User: The target is an AAA+ ATPase domain-containing protein from the Terrabacteria group, possibly just one domain of it.

Target sequence: MLAEFFGFRVLPFSKEIPTTDLFPCAQHQELLARLQYCVRHRAFGLITGEVGSGKTTAIRTLYDLLDRSRNPFVYIADSKLTPTAFYRDVLTQLGVAAPYHFLSREARRLFEQTILDGYRLHGLQPVIVLDEAHLLPHAMLQEVRFLLNFHLDSACPMTFLLVGQSELRGMLRLRTFEAIAHRVQVRYHLGPLSEEESVAYIRHHLRRTGVDHDIFSEQALQKIAAESRGLPRVINTLCTNCLLDACSREQRFVDEANVDRVLFELQDLQTAKGSSPW

Starting minibinder: DRRRYRRLLDRYFEDDPATPESIRALREIIDGSPAPPSLKRFLREVLDDYEPDDDPLTRLIIRRIRRVLRRMLR

The predicted pose of the binder on its target:
């Protein structure tokens, strides 16, 4: 009844949107081009953005575009990652057994051999992504320095991507990480959408539903765009709440009153939990 | 079955945190409700976007889903 109530053929603001249907904003397209450049050239990339900015979506899009038989894909997001755990996790994701009793030195050696043999014998060029890298222990960030010196006959056999929040850039400015920072070949910061881009984002996802009329009023769109501060995750949540609010009131549209109620309840929940805006 | 699901909804008040238990309960209610299949799919997909967490955005989604379900089960 309620999905039929709006006439949606597909849901608008879901995380599980096919990568071909994602909003094609300029930042996402530029980021994707830079990620593909990193893969083509086996480069070291640094990707930053705030929570909810769409960093993980961009990485998922890259994963879907890659020929993973040529570019094995390794994804790691672990705030307590050690160098030994890193080497083991990479080896495991590449299908190589790494005994848990390995010393760090042995794990690194097996990692290097696996990467080199894959490259030399099979033309494999892994893409290794360390997500949430702003949470990594400094010892693990220092290990990245050794990974960046890893070459076969002057050719780097792998792509290495550091992905994290803005504080990752601050961390790499520290003197202790200067050698790593100088090796970054590609940088991109995924910032918030503008208000205009946020309205376009909402309209894009609503058009995907197959509905041929405006469900959201212009005033509703503008208020959601302003209050989301351009973060896609926040936009998705506010829009979904507005649809649910309208649905519960048997409305086939979303107007500013729906947005106002959703925002009031969000503020109430933030205050009750002690979640001051700042 | 309506009574059982309504009692489950009443147990998870709007102010309850988004726990693994509350999310599982909502998923069960969605799947077992007399709602049209397209509405079940919508609510299920919305709910699956949210992990158990006590943040305001997750709680807001949970609160709204409960209101829709409660209306359907009256």
């Amino acid at each position: 009844m309620l999905a039929e109530f709006f006439g949606f053929r597909v849901l608008p603001f879901s995380k599980e949107i096919p990568t071909t249907d994602l909003f094609p904003c300029a930042q996402h397209q530029e980021l994707l081009a830079r990620l593909q450049y990193c893969v083509r050239h086996r480069a070291f990339g640094l990707i930053t953005g705030e929570v909810g900015s769409g960093k993980t979506t961009a990485i998922r899009t890259l994963y879907d575009l890659l020929d993973r038989s040529r570019n094995p894909f390794v994804y790691i997001a672990d705030s307590k990652l050690t160098p030994t755990a890193f080497y083991r996790d990479v080896l495991t994701q590449l299908g190589v057994a790494a005994p848990y009793h390995f010393l760090s030195r042995e794990a690194r050696r097996l990692f290097e051999q696996t990467i080199l043999d894959g490259y030399r014998l099979h033309g494999l060029q892994p893409v290794i992504v360390l997500d949430e890298a702003h949470l990594l222990p400094h010892a693990m960030l220092q290990e990245v320095r050794f990974l960046l010196n890893f070459h076969l006959d002057s050719a780097c056999p792998m792509t290495f991507l550091l992905v994290g929040q803005s504080e990752l850039r601050g961390m790499l400015r520290l003197r202790t990480f200067e050698a790593i920072a100088h090796r970054v070949q590609v940088r991109y910061h995924l910032g918030p959408l503008s208000e205009e881009e946020s309205v376009a984002y909402i309209r894009h996802h609503l058009r995907r539903t197959g509905v041929d009329h405006d469900i959201f009023s212009e005033q509703a769109l503008q208020k959601i765009a302003a209050e989301s501060r351009g973060l896609p995750r926040v936009i998705n949540t506010l829009c979904t709440n507005c649809l649910l609010d309208a649905c519960s009131r048997e409305q086939r549209f979303v107007d500013e009153a729906n947005v106002d109620r959703v925002l009031f309840e969000l503020q109430d929940l933030q205050t009750a939990k002690g979640s001051s805006p700042w | 079955d309506r009574r059982r699901y309504r009692r489950l909804l009443d147990r998870y008040f709007e102010d309850d945190p988004a726990t693994p238990e509350s999310i599982r309960a909502l998923r069960e209610i969605i799947d077992g409700s007399p709602a049209p299949p397209s509405l079940k799919r919508f609510l299920r997909e919305v709910l699956d976007d949210y992990e158990p967490d006590d943040d305001p955005l997750t709680r807001l989604i949970i609160r709204r889903i409960r209101r829709v379900l409660r209306r359907m089960l009256r």

Expert: Every structure and effect on binding here is a computed estimate, presumably reasonable but not measured.

User: What does D49R/L60R do to the binder?

Expert: Predicted affinity decreases, and the complex cannot be modelled reliably. Originally, the binder's Asp49 hydrogen-bonds to target Lys15, and its Leu60 on helix 4 lies against target Asn241, Glu265, Leu266 and Leu269. Arginine may be unwelcome beside the lysine or among the leucines; this step cannot say which.

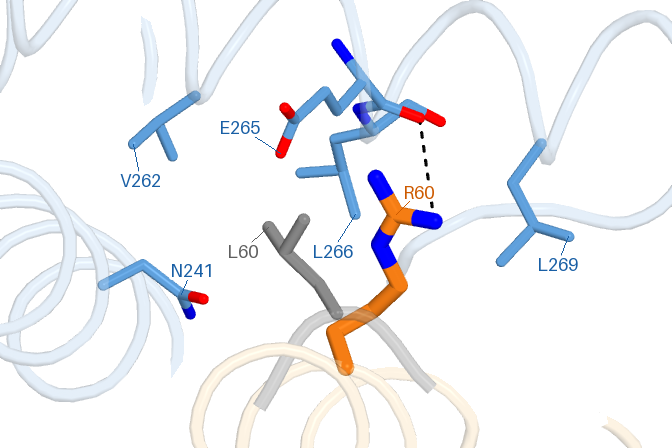
L60R near target Asn241, Val262, Glu265, Leu266 and Leu269, with the old side chain gray, the new one orange and target residues blue. These views use one predicted model apiece and draw its polar contacts as dashes; the description keeps to bonds found in a majority of the models.

User: And L43R/L57Y?

Expert: It is predicted to bind worse than the start, again with no trustworthy placement. Binder Leu43 only grazes target Leu244, while Leu57 rests on target Thr237 and Leu266. Tyrosine may be too bulky there, or the new arginine may unsettle helix 3.

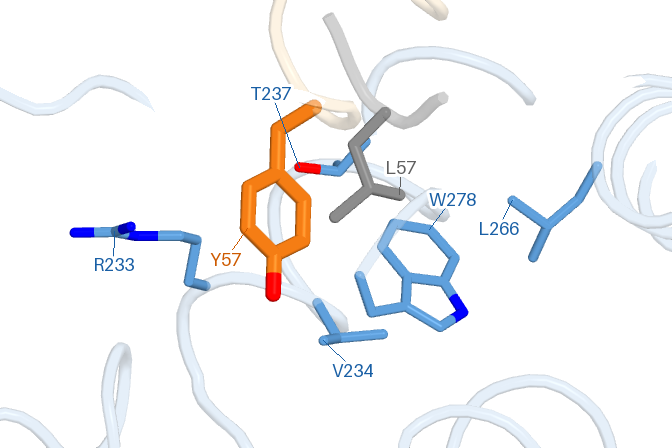
L57Y with target Arg233, Val234, Thr237, Leu266 and Trp278.

User: What about R64Q, on helix 4?

Expert: Predicted affinity increases, making this the incumbent. Binder Arg64 forms salt bridges with target Asp245 and Glu265. Glutamine gives these up, but still touches Leu244 and Asp245 and hydrogen-bonds to the Asn241 backbone. Binder Leu60 also reaches target Val262, so the shorter, neutral side chain may let the helix sit more snugly.

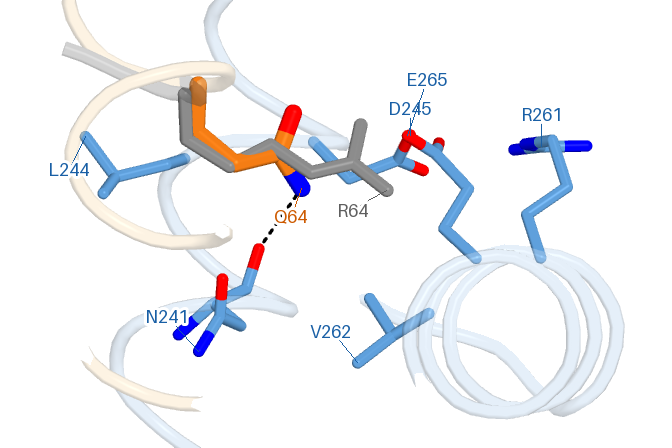
R64Q with target Asn241, Leu244, Asp245 and Glu265.

User: How does I61Y fare on that background?

Expert: It is expected to hurt. Binder Ile61 touches target Thr237, Thr240, Asn241 and Leu244, whereas tyrosine keeps only the threonines. Despite gains elsewhere, binder Val46 loses Thr240 and Tyr50 loses Thr237, suggesting that the ring displaces its neighbours.

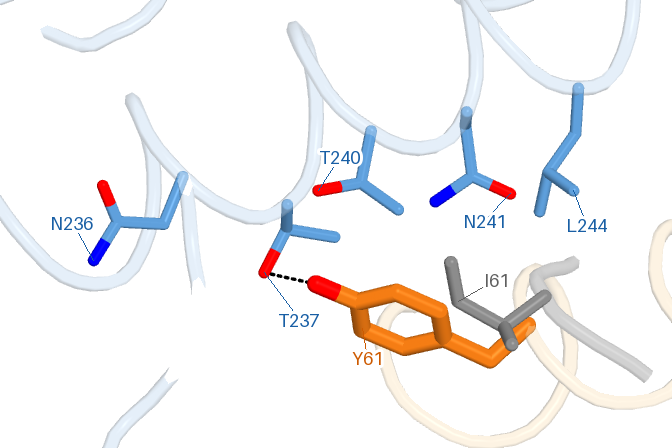
I61Y with target Thr237, Thr240, Asn241 and Leu244.

User: What happens with S38D/D49E, both on helix 3?

Expert: Predicted affinity is much higher, and both substitutions enter the incumbent. Binder Ser38 hydrogen-bonds to the backbone of target Ala3 and Glu4; aspartate instead bonds to that of Phe5, Phe6 and Gly7, plausibly because a carboxylate can accept bonds from several backbone NH groups. The longer Glu49 keeps the bond to target Lys15 and adds one to Ser14. Binder Leu39 and Arg41 also engage target Phe5 and Phe8, respectively. Neither substitution can take sole credit.

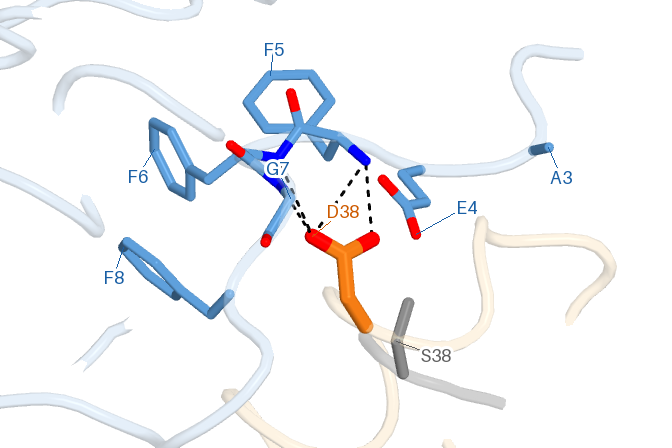
S38D beside the target stretch from Ala3 to Phe8.

User: And D55Y, in the loop before helix 4?

Expert: Predicted affinity is essentially unchanged, so the incumbent stays. Binder Asp55 has a salt bridge with target Arg233, while tyrosine merely brushes Val234. That bridge appears to contribute little.

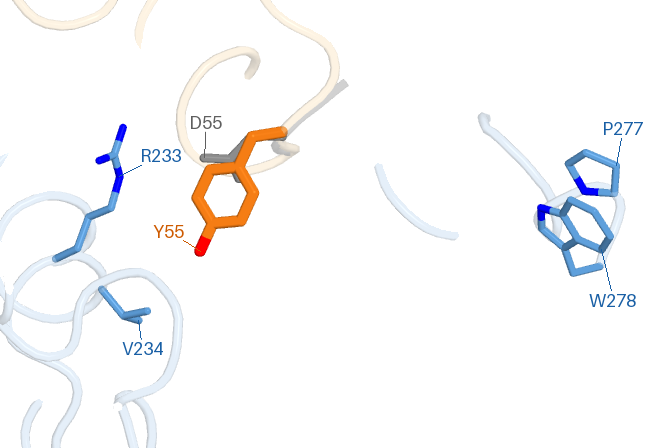
D55Y with target Arg233, Val234, Pro277 and Trp278.

User: Where does L57Q/L60N lead?

Expert: To a design expected to be a much weaker binder. Binder Gln57 hydrogen-bonds to target Thr237 but lacks leucine's contacts with Leu238, Leu266 and Trp278. Asn60 bonds to target Asn241 but loses Val262 and Glu265, and binder Gln64's backbone bond disappears. New polar bonds seem poor compensation on this largely hydrophobic patch.

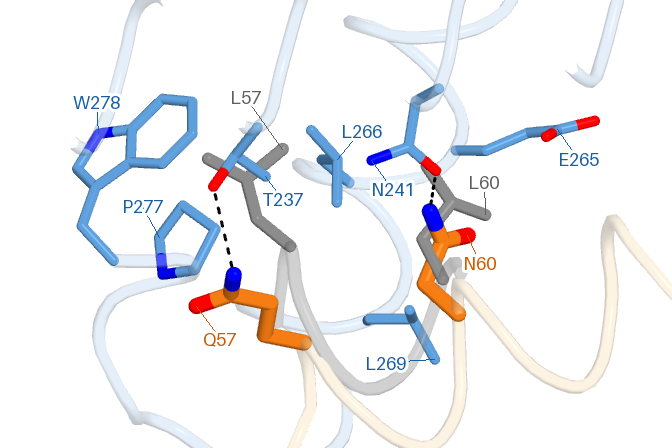
L57Q and L60N with target Thr237, Asn241, Glu265, Leu266, Leu269 and Trp278.

User: What does R67N do, further along helix 4?

Expert: Predicted affinity decreases sharply. Binder Arg67 pairs with target Glu265, and the short, neutral asparagine finds no lasting partner. Losing the salt bridge is a likely cause. The distant binder Asp38 also lets go of target Phe5 and Phe6, which the local contacts do not explain.

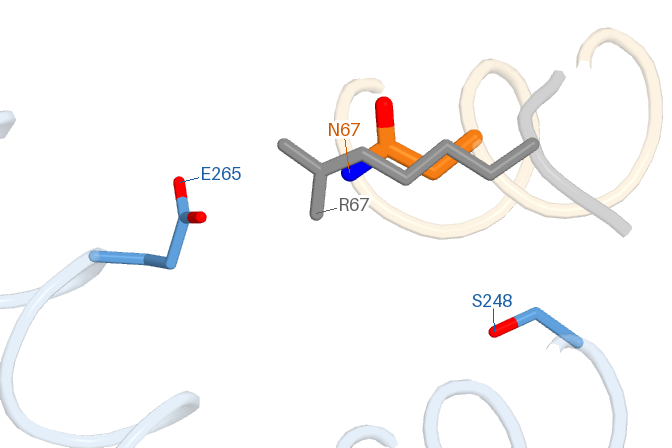
R67N with target Ser248 and Glu265.

User: Next is R41E/F42T, on helix 3.

Expert: This is predicted to bind far worse. Binder Arg41 donates a hydrogen bond to the target's Phe8 backbone, which glutamate cannot do. Phe42 nestles among target Phe8, Leu11, Leu243 and Leu244, whereas threonine only skims Leu2, Ala3 and Leu11. With Asp38's bonds to Phe5 and Phe6 gone too, the hold on the target's N-terminal loop appears to loosen.

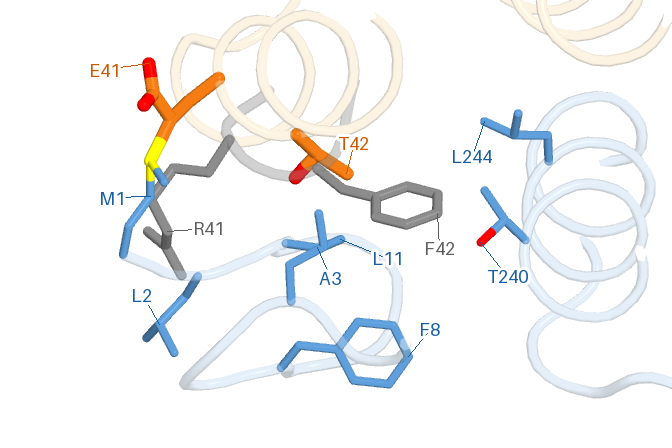
R41E and F42T with target Leu2, Ala3, Phe8, Leu11 and Leu244.

User: How about L39A/F42L?

Expert: It is expected to hurt a great deal. Binder Leu39 touches target Phe5 and Cys247, but alanine holds neither. Leu42 leaves phenylalanine's hydrophobic cluster for target Ala3, and Asp38 again loses bonds. Side-chain size probably matters here, though the two substitutions cannot be separated.

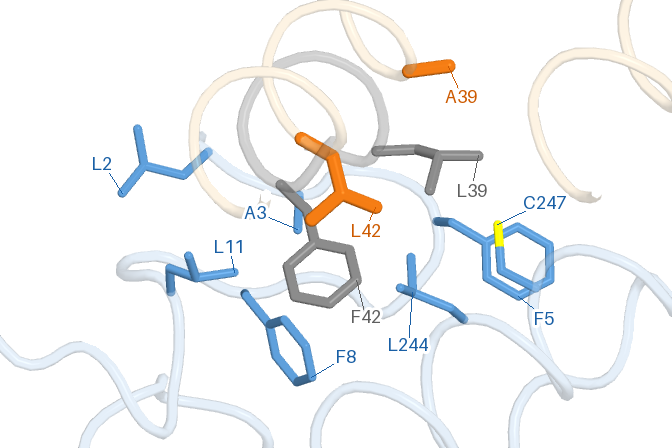
L39A and F42L with target Ala3, Phe5, Phe8, Leu11, Leu244 and Cys247.

User: And Q64M?

Expert: Predicted affinity is lower than the incumbent's. Methionine touches target Asn241, Leu244 and Asp245, but cannot make glutamine's hydrogen bond to the Asn241 backbone, and binder Asp38 slips from target Glu4 and Phe5. The original arginine also lacks the Asn241 bond, which may be why glutamine leads both.

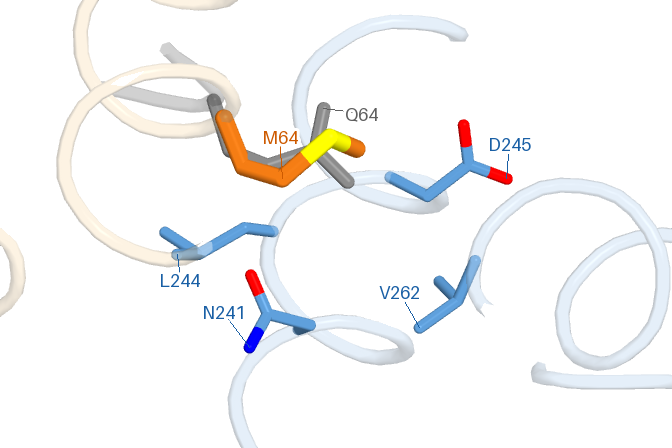
Q64M with target Asn241, Leu244, Asp245 and Val262.

User: What comes of R41M/L60K?

Expert: It is expected to be a far weaker binder, and its position on the target is uncertain. At binder position 41, methionine cannot replace arginine's bond to target Phe8. At 60, lysine brings charge to a site lined by target Val262, Leu266 and Leu269. Either could be responsible.

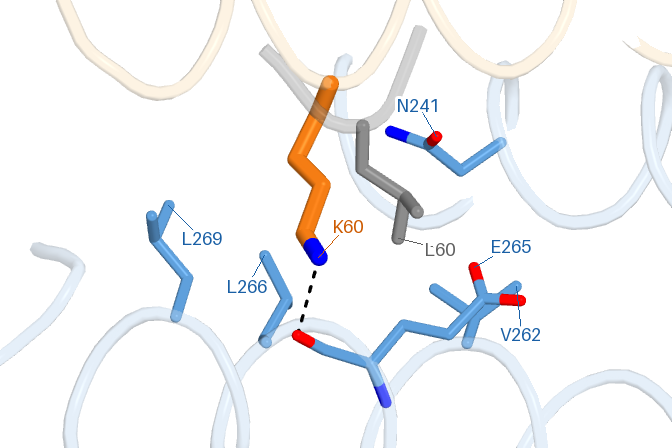
L60K with target Asn241, Val262, Glu265, Leu266 and Leu269.

User: What about P56T, at the start of helix 4?

Expert: Predicted affinity is much lower. Binder Pro56 touches target Gln270; threonine keeps that and adds Leu266 and Leu269, so the local contacts do not explain the drop. Proline's rigidity may help set the helix in place, and binder Asp38 does lose its bonds to target Phe5 and Phe6.

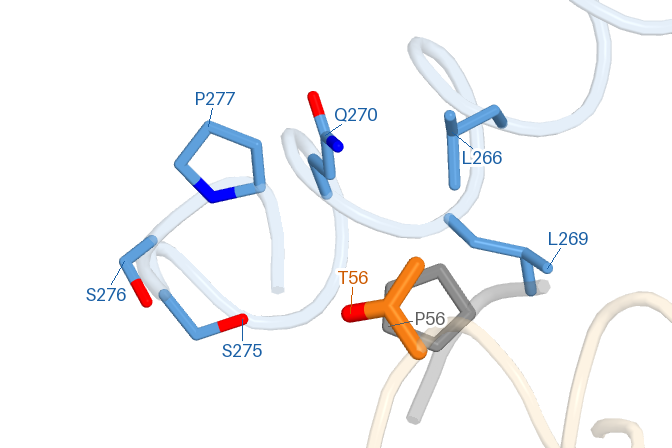
P56T with target Leu266, Leu269, Gln270 and Pro277.

User: And D38R/P56G?

Expert: The pair is predicted to bind much worse. Binder Arg38 touches only target Leu2, forfeiting aspartate's bonds to Phe5, Phe6 and Gly7, and binder Leu39 and Arg41 lose their hold on that loop. Gly56 trades target Gln270 for a backbone bond with Ser276. Charge reversal is a plausible cause, but so is losing the proline.

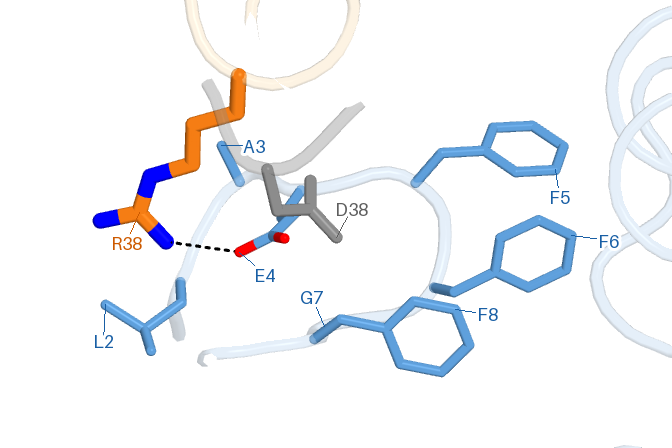
D38R beside the target stretch from Leu2 to Phe8.

User: What does E45D/L57G do?

Expert: It is expected to help, and becomes the incumbent. Binder Asp45 touches target Leu11 just as glutamate does. Gly57 sheds leucine's side-chain contacts, keeps its backbone bond to target Asn241 and adds one to Pro277. Binder Arg71 also gains a salt bridge with target Glu250. Glycine may make room for the target's tail, which tyrosine or glutamine would not, though its effect is not isolated.

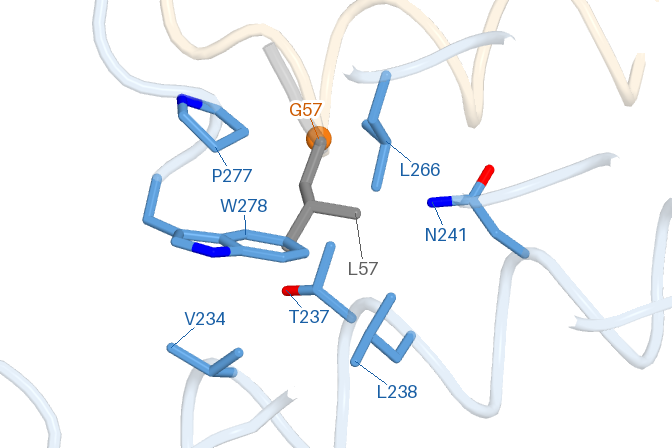
L57G with target Thr237, Asn241, Leu266, Pro277 and Trp278.

User: And L60F/R67Y?

Expert: Predicted affinity decreases steeply, and no dependable binding arrangement emerges. Phenylalanine may crowd the space that binder Leu60 fills beside target Val262, Leu266 and Leu269. Tyrosine, like asparagine earlier, cannot supply Arg67's salt bridge with target Glu265.

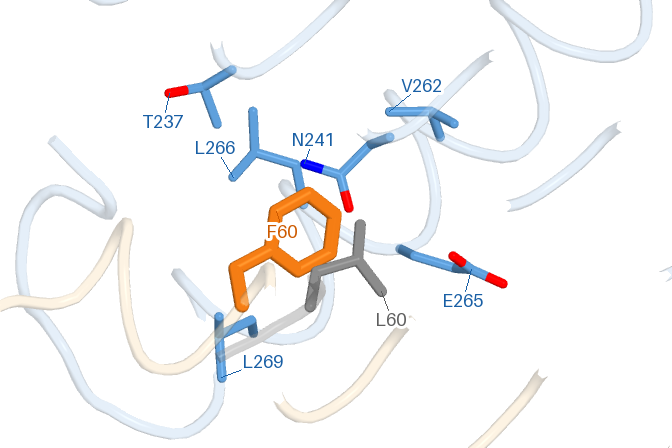
L60F with target Asn241, Val262, Glu265, Leu266 and Leu269.

User: Which design is best overall?

Expert: The incumbent, carrying S38D/E45D/D49E/L57G/R64Q. It is expected to be a far stronger binder than the start, and its interface is modelled with confidence.

Final sequence: DRRRYRRLLDRYFEDDPATPESIRALREIIDGSPAPPDLKRFLRDVLDEYEPDDDPGTRLIIRQIRRVLRRMLR

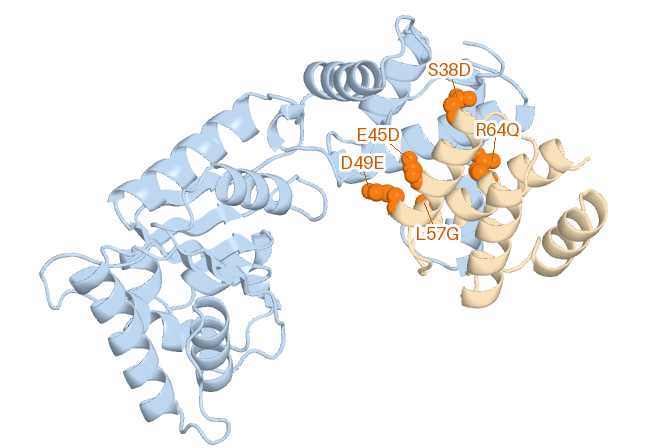
The final complex, with the target pale blue, the binder pale orange and side chains that differ from the start as orange spheres.

User: So what does this target want from a binder?

Expert: The predictions favor holding two regions together. On binder helix 3, they favor Asp38 and Arg41 bonding to the backbone of the target's N-terminal loop, hydrophobic Leu39 and Phe42 against target Phe5, Phe8 and Leu11, and Glu49 reaching Ser14 and Lys15. This evidence comes from paired substitutions, so individual roles are inferred.

On binder helix 4, single substitutions support a rigid Pro56, a compact hydrophobic Ile61, a neutral Gln64 bonding to target Asn241, and a positive Arg67 facing Glu265. Paired steps point to leucine at 60 and, with Asp45, glycine at 57. Position 55 tolerates tyrosine.

The predictions argue against aromatic rings at 57, 60 or 61, polar or charged side chains at 60, smaller ones at 39 and 42, and charge reversals at 38, 41 or 49. Extra contacts are no guarantee: several designs with lower predicted affinity gain some while losing Asp38's hold on the target loop.